Biochemist: Which part of the target does the binder cover? The target is the DUF1127 domain-containing protein from Kaistia soli DSM 19436, and the binder is a nanobody. Residues are numbered sequentially along each chain as shown, not by an antibody scheme.
Target sequence: MRQADYSDPFAGIKALPRLPKLTPISNARMGGAAGLVKFMARTMIEQRSLKGDCTETDLRMAGFTRAEIDTHGMEARQVAMRAVREAA
Starting nanobody: EVQLVESGGGLVQAGGSLRLSCAASGFTISTYFLYWYRQAPGKEREWVAAITLSGSTSYADSVKGRFTISRDNSKNTVYLQMNSLKPEDTAVYYCNVERLLRTGSFETYWGQGTQVTVSS

The two are predicted to dock like this:
Amino acid sequence: MRQADYSDPFAGIKALPRLPKLTPISNARMGGAAGLVKFMARTMIEQRSLKGDCTETDLRMAGFTRAEIDTHGMEARQVAMRAVREAA
Amino acid sequence: EVQLVESGGGLVQAGGSLRLSCAASGFTISTYFLYWYRQAPGKEREWVAAITLSGSTSYADSVKGRFTISRDNSKNTVYLQMNSLKPEDTAVYYCNVERLLRTGSFETYWGQGTQVTVSS
Repeated sequence: MRQADYSDPFAGIKALPRLPKLTPISNARMGGAAGLVKFMARTMIEQRSLKGDCTETDLRMAGFTRAEIDTHGMEARQVAMRAVREAA
Repeated sequence: EVQLVESGGGLVQAGGSLRLSCAASGFTISTYFLYWYRQAPGKEREWVAAITLSGSTSYADSVKGRFTISRDNSKNTVYLQMNSLKPEDTAVYYCNVERLLRTGSFETYWGQGTQVTVSS
């Protein structure tokens, strides 16, 4: 009879692996395509919060190469837009 | 309420195969990045495989060509097919899911892990 803990953010978590703390671009590249999409989308959200948009220059300044942006930018934008639309 | 449960681990001879499953409940995996990580005793955990929301897959160099990540939305489950297993694949395998939030933070959940042991 233990159920309240199951909805707890820590429910089901036992011994979590620890990940190294890295710069954002290093983190992005550790996960291959998924990492690049994930952190690029986060950068888009951050830039939108700071100044209302995110440009290719903003992504280049964050450390993404043009090739990475060309390859992953569309999916990253979709991820960022989905995140913004979700209520909770 | 949110739960990830790995299964399918066990003892296998080198060259063998195993299929790991990670069943999610309390949320739909379609909105999450899905990952497998592993950690051998005394070593740092390492990323193994990932699949994006659109289905793009990627793998660590040490497992390319041998491991395949996939998802089954009808069962809300992510899989890791492990072929041509080697003793160095021995580890606890964890599934991990992440969703990017509108704040720029990540909502992250981990499973409890399943042991894979590959005997030489």

Structural biologist: It covers mainly two helical stretches of the target, one around Met30 to Ile45 and one around Glu75 to Glu86. Small and greasy residues such as Ala34, Val37, Ala41, Val79 and Ala83 lie among charged ones: Lys38, Arg42, Glu75, Arg82 and Glu86. The binder meets them with all three CDRs. The structures are computed models, and every verdict on binding is a prediction drawn from them, not a measurement.

Biochemist: The first trial changes three binder residues together: S58N in CDR2, with R102S and G104Q in CDR3. How does the set fare?

Structural biologist: It ranks worse in the predictions, so the starting design stays the incumbent. There, Ser58 hydrogen-bonds to the backbone of the target's Gly31 and rests on Gly32, Arg102 bonds to the backbone of Val84, and Gly104 only grazes Arg42 and Ile45. The triple variant has no reliably modelled pose, so its new contacts can't be read, and the loss can't be pinned on any one substitution.

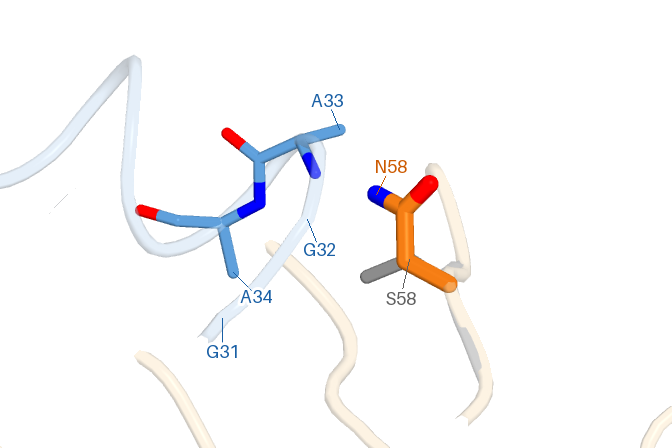
Close-up of S58N, laid onto the earlier design's pose, with the old side chain gray, the new one orange and target residues Gly31, Gly32, Ala33 and Ala34 blue. The close-ups each come from a single predicted structure, whose polar contacts are dashed; the description keeps to bonds found in a majority of the models.

Biochemist: Next, CDR3 position 102 alone: R102Y.

Structural biologist: This substitution is expected to enhance affinity, and it is carried forward. Arg102's hydrogen bond to the backbone of Val84 disappears. Tyr102 instead lies against the target's Val84 and Ala87, and the whole pose shifts. A likely reason is that an aromatic ring suits these small, nonpolar side chains better than a charged one does.

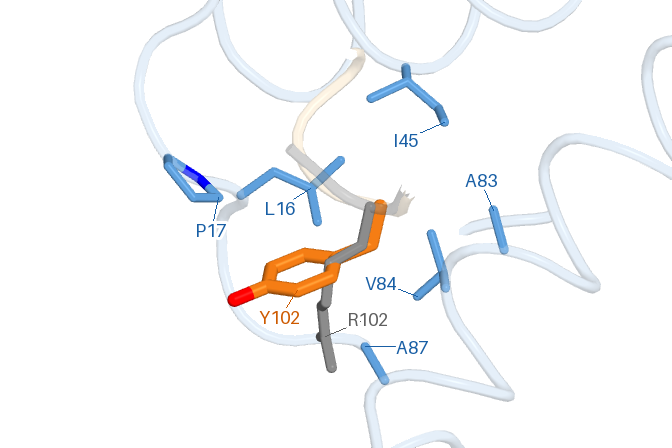
Close-up of R102Y, the old binder laid onto the new pose, with target residues Leu16, Pro17, Ile45, Ala83, Val84 and Ala87.

Biochemist: With Tyr102 in place, what does R99Q do in CDR3?

Structural biologist: It is predicted to be tolerated, ranking about level, and the incumbent stays. Arg99 forms a salt bridge with the target's Glu86, while Gln99, which has no charge, finds no lasting partner. Trp47's contact with Met30 and Ser58's with Gly32 go too. The contacts alone would suggest a loss, so they don't explain the even result; perhaps the salt bridge adds little here.

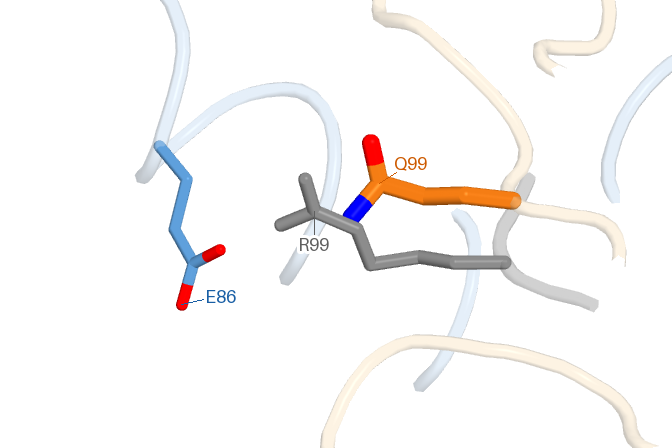
Close-up of R99Q with target residue Glu86.

Biochemist: Then L53Y, in CDR2.

Structural biologist: It is predicted to be severely damaging, and Leu53 is kept. In the incumbent, Leu53 lightly touches the target's Glu75, Val79 and Arg82. With Tyr53 the modelled complex is no longer dependable, so no replacement contacts can be named. The larger, more polar side chain may simply not fit a place where leucine sits.

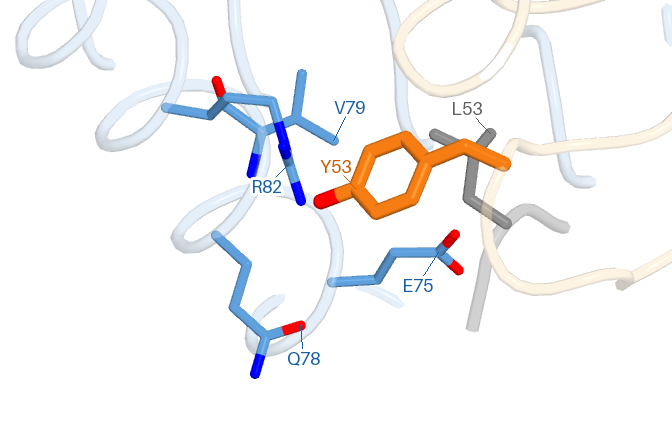
Close-up of L53Y with target residues Glu75, Gln78, Val79 and Arg82.

Biochemist: In CDR1, how does Y35H compare?

Structural biologist: The two rank about equally, so Tyr35 remains. Tyr35 hydrogen-bonds to the target's Lys38, and His35 makes only slight contact with it. That bond therefore seems to contribute little to the predicted affinity.

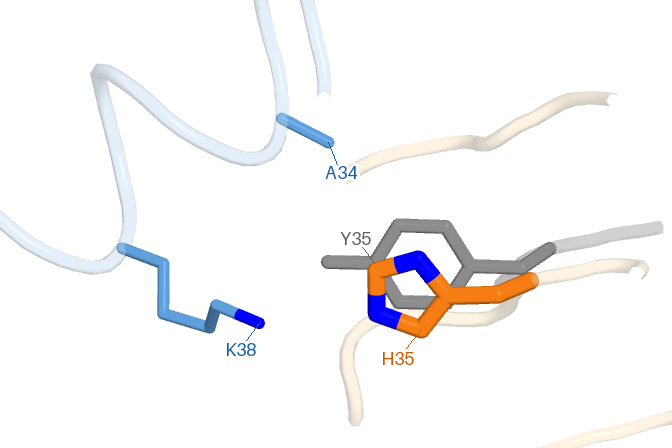
Close-up of Y35H with target residues Ala34 and Lys38.

Biochemist: Back to CDR2 for T52L.

Structural biologist: This trial ranks far worse, and Thr52 stays. Thr52 nestles against the target's Ala34 and Glu75 and also hydrogen-bonds to Glu75. Leucine cannot make that bond, which may be why it fails, although the variant's pose is too uncertain to show what Leu52 does instead.

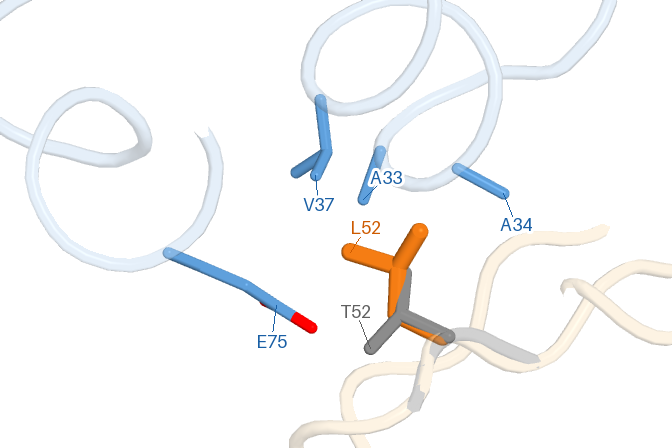
Close-up of T52L, laid onto the earlier design's pose, with target residues Ala33, Ala34, Val37 and Glu75.

Biochemist: And S56T, also in CDR2? It adds just one methyl group and keeps the hydroxyl.

Structural biologist: It is expected to enhance affinity by a large margin, and Thr56 joins Tyr102 in the incumbent. Ser56 merely brushes the target's Glu75, whereas Thr56 hydrogen-bonds to it. The pose also shifts: Thr52 now reaches Val37 and Ser58 bonds to the backbone of Ala34, while the bond from Ser54's backbone to Glu75 is lost. The gain probably comes from this wider resettling as well as from the new bond.

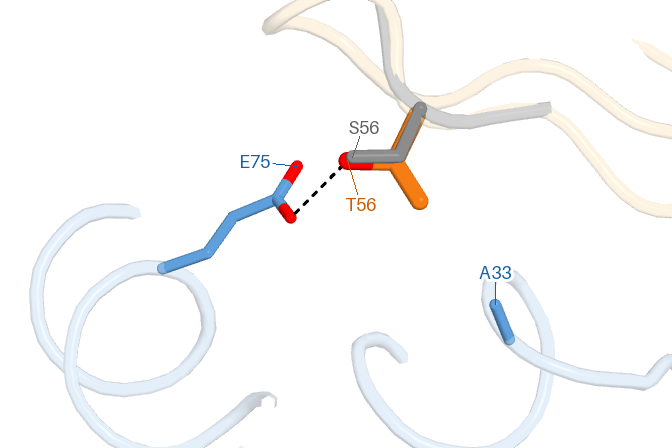
Close-up of S56T, the old binder laid onto the new pose, with target residues Ala33 and Glu75.

Biochemist: The next trial combines S54G in CDR2 with L101R and F106D in CDR3.

Structural biologist: Together they are predicted to be advantageous, and all three are carried forward. Ser54's hydrogen bond to the target's Glu75 shrinks to a faint touch from Gly54. Leu101 had little contact with Ile45 and Ala83; Arg101 bonds to Arg42, but through its backbone. Phe106 had lain across Lys38, Phe39 and Arg42, and Asp106 makes a salt bridge with Arg42. The pose moves again, with Thr56 reaching Ala33, Leu100 reaching Lys38 and the framework's Tyr94 reaching Phe10, while Ser58 leaves Ala33. Opposite charges at Asp106 and Arg42 offer a plausible reason, but this trial cannot separate the three substitutions.

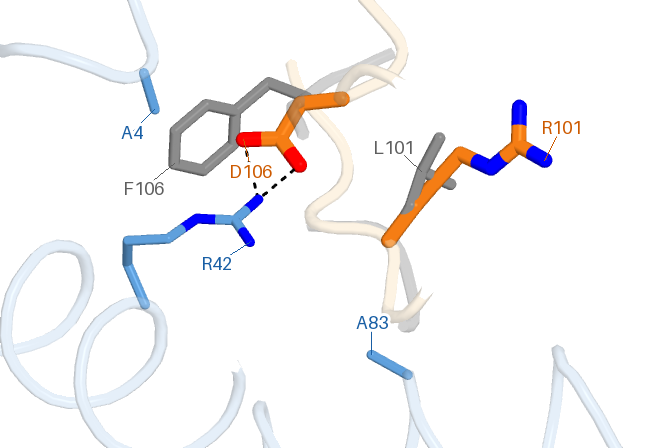
Close-up of L101R/F106D, the old binder laid onto the new pose, with target residues Ala4, Arg42 and Ala83.

Biochemist: What about F33Y in CDR1, which adds only a hydroxyl?

Structural biologist: It is predicted to be highly damaging, so Phe33 stays. Phe33 rests on the target's Val37, Lys38 and Val79. Tyr33 keeps Lys38 and Val79 and gains a hydrogen bond to the backbone of Lys38, but loses Val37. The added polar group may be poorly placed beside these valines, and the new bond doesn't make up for it.

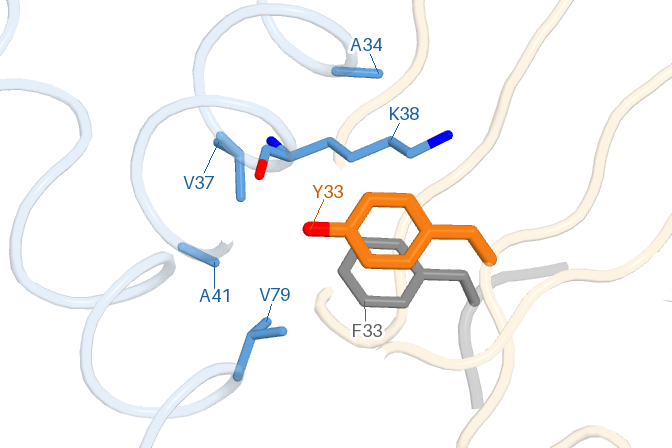
Close-up of F33Y with target residues Ala34, Val37, Lys38, Ala41 and Val79.

Biochemist: Now three CDR3 substitutions at once: E98D/R99N/R101E.

Structural biologist: The set ranks far worse, and none of it is kept. In the incumbent, Glu98 forms a salt bridge with the target's Lys38, Arg99 pairs with Glu86, and Arg101 uses its backbone to bond to Arg42. The variant yields no trustworthy pose, so the fate of those contacts is unknown. Nor can the harm be assigned to one residue, though the earlier R99Q result hints that losing the charge at 99 may not be enough to cause it.

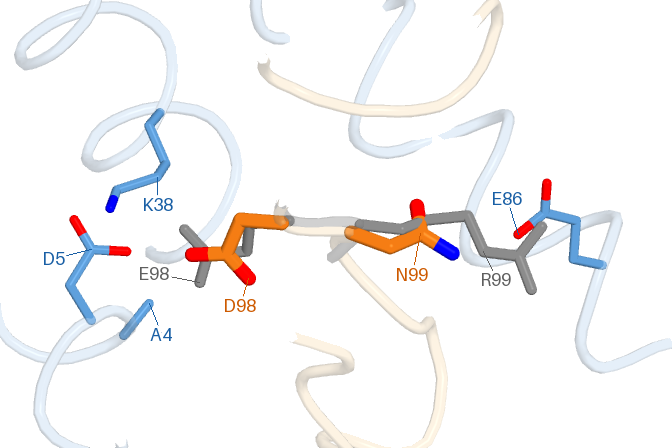
Close-up of E98D/R99N, laid onto the earlier design's pose, with target residues Ala4, Asp5, Lys38 and Glu86.

Biochemist: T103S, one residue further along from Tyr102?

Structural biologist: It makes no real difference to the predicted ranking, and Thr103 is retained. Neither threonine nor serine holds a lasting contact with the target, which fits the flat result.

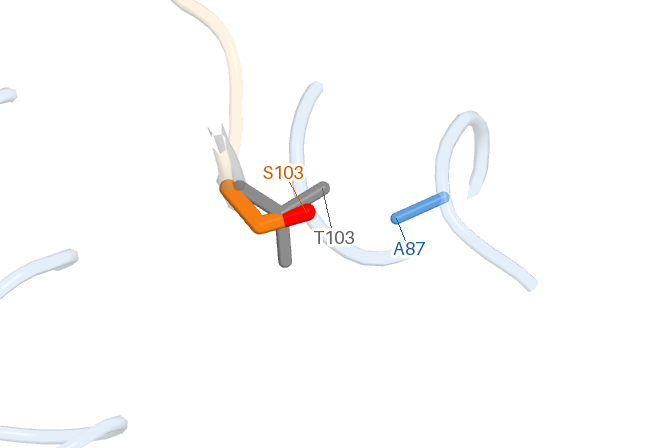
Close-up of T103S with target residue Ala87.

Biochemist: R101I then tests one of the newer CDR3 residues by itself.

Structural biologist: It is predicted to be tolerated, with no clear change, so Arg101 stays. The backbone bond to the target's Arg42 goes, Ile101 lightly meets Ile45 and Ala83, and Ser58 regains Ala33. Since arginine's side chain shows no contact of its own, its charge is probably not important here.

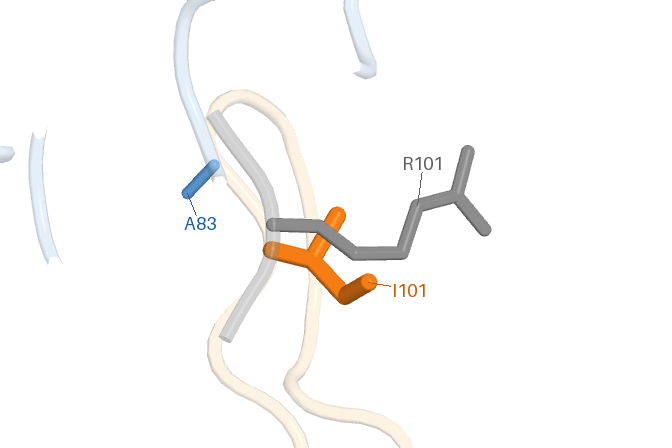
Close-up of R101I with target residue Ala83.

Biochemist: In CDR2, S58F replaces a small polar residue with a large aromatic one.

Structural biologist: It is expected to reduce affinity sharply, and Ser58 remains. Ser58 hydrogen-bonds to the backbone of the target's Gly31, Ala33 and Ala34 and sits against Gly32. Phenylalanine cannot make those bonds and is much bulkier, a likely reason for the loss. The variant's own pose is unreliable.

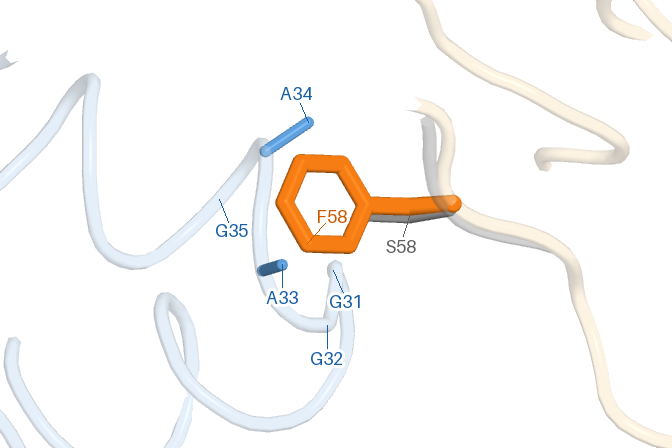
Close-up of S58F, laid onto the earlier design's pose, with target residues Gly31, Gly32, Ala33, Ala34 and Gly35.

Biochemist: Position 35 again, this time Y35W.

Structural biologist: It ranks neither better nor worse to any meaningful degree, and Tyr35 is kept. In the present pose Tyr35 has only a slight touch on the target's Lys38. Trp35 lies more fully against it, while Trp47 reaches Met30 and Ser58 reaches Ala33. Why these extra contacts bring no predicted gain is not clear from the model.

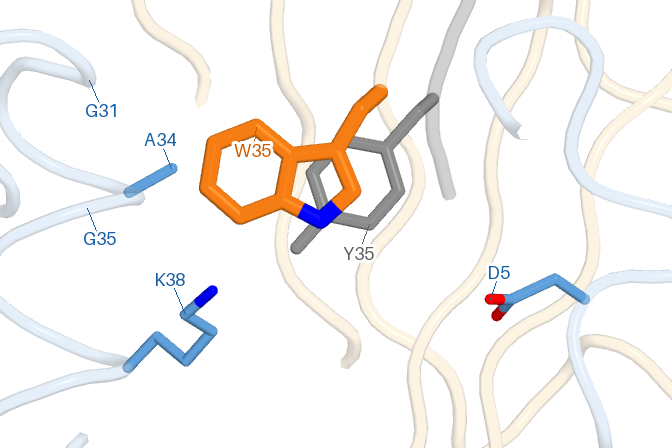
Close-up of Y35W with target residues Asp5, Gly31, Ala34, Gly35 and Lys38.

Biochemist: The next trial revisits three positions together: G54S/R101T/D106F.

Structural biologist: The combination is predicted to be profoundly damaging, and the incumbent stands. Ser54 recovers a hydrogen bond to the target's Glu75, and Thr101 just grazes Ile45 and Ala83. Phe106 covers Lys38, Phe39 and Arg42 but gives up Asp106's salt bridge with Arg42. In the shifted pose, Thr52 loses Val37, Leu53 loses Val79 and Thr56 loses Ala33, though Ser58 gains Ala33 and Trp110 gains Ile13. Three changes at once leave the cause open.

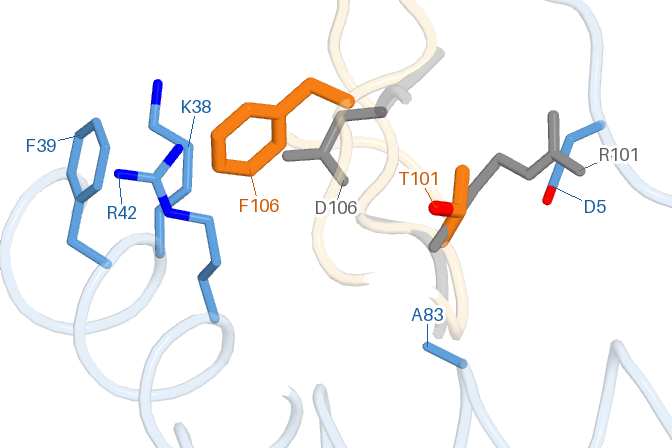
Close-up of R101T/D106F, the old binder laid onto the new pose, with target residues Asp5, Lys38, Phe39, Arg42 and Ala83.

Biochemist: And D106F alone?

Structural biologist: It too ranks far worse, so Asp106 stays. Phe106 again trades the salt bridge with the target's Arg42 for contact with Lys38, Phe39 and Arg42. The pose shifts, and Leu100 loses Lys38, Arg101 loses its backbone bond to Arg42, and Tyr102 loses Arg48. This isolates position 106: a negative charge probably suits this basic patch better than a greasy ring.

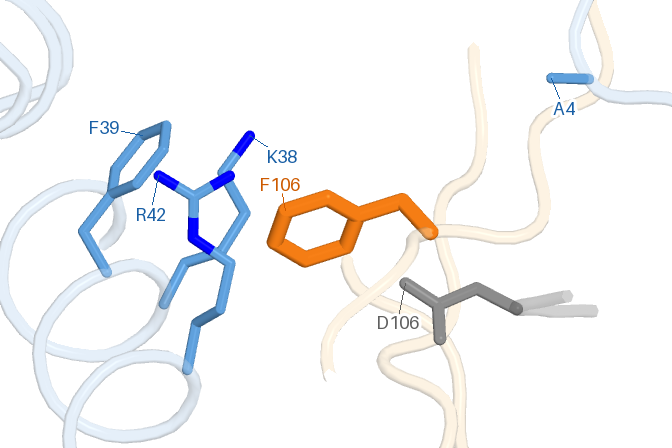
Close-up of D106F with target residues Ala4, Lys38, Phe39 and Arg42.

Biochemist: So which design finishes as the overall best?

Structural biologist: The incumbent after S56T, R102Y and S54G/L101R/F106D. It is predicted to rank far better than the starting design, with a confidently modelled interface.
Final nanobody: EVQLVESGGGLVQAGGSLRLSCAASGFTISTYFLYWYRQAPGKEREWVAAITLGGTTSYADSVKGRFTISRDNSKNTVYLQMNSLKPEDTAVYYCNVERLRYTGSDETYWGQGTQVTVSS

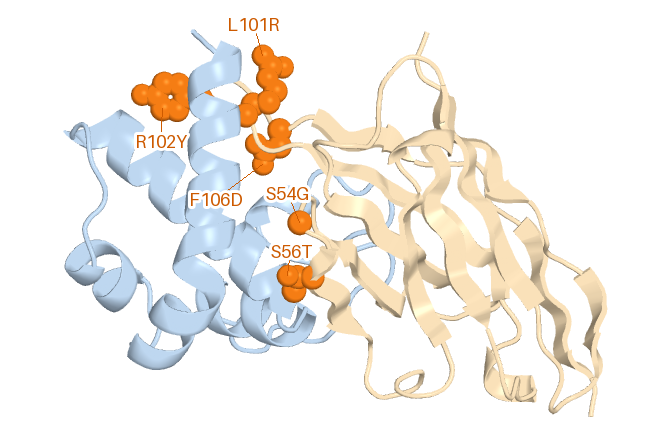
The whole final complex, target pale blue and binder pale orange, with the side chains that differ from the start as orange spheres.

Biochemist: What, then, does this target want from a binder?

Structural biologist: The predictions favor a greasy core with well-placed polar contacts around it. Phe33 suits Val37 and Val79, and even an added hydroxyl is costly. Leu100 reaches Ala41, Ile45 and Val79, though no trial tests it. Leu53 should not become tyrosine. At 102, an aromatic ring against Val84 and Ala87 is preferred to arginine.

Around Glu75, keep threonine at both 52 and 56, where a hydroxyl can hydrogen-bond. At 58, keep a small serine beside Gly31 to Ala34; phenylalanine is strongly disfavored, and asparagine appears only in a losing combination. At 106, choose aspartate to face Arg42, not phenylalanine.

Positions 35, 99, 101 and 103 look more forgiving, at least for the single substitutions tried. Glu98 pairs well with Lys38 in the model, but its importance isn't isolated, and neither is the effect of glycine at 54. Above all, avoid judging a substitution by contact alone: Tyr33 gains a hydrogen bond and Phe106 covers more residues, yet both are predicted to weaken binding.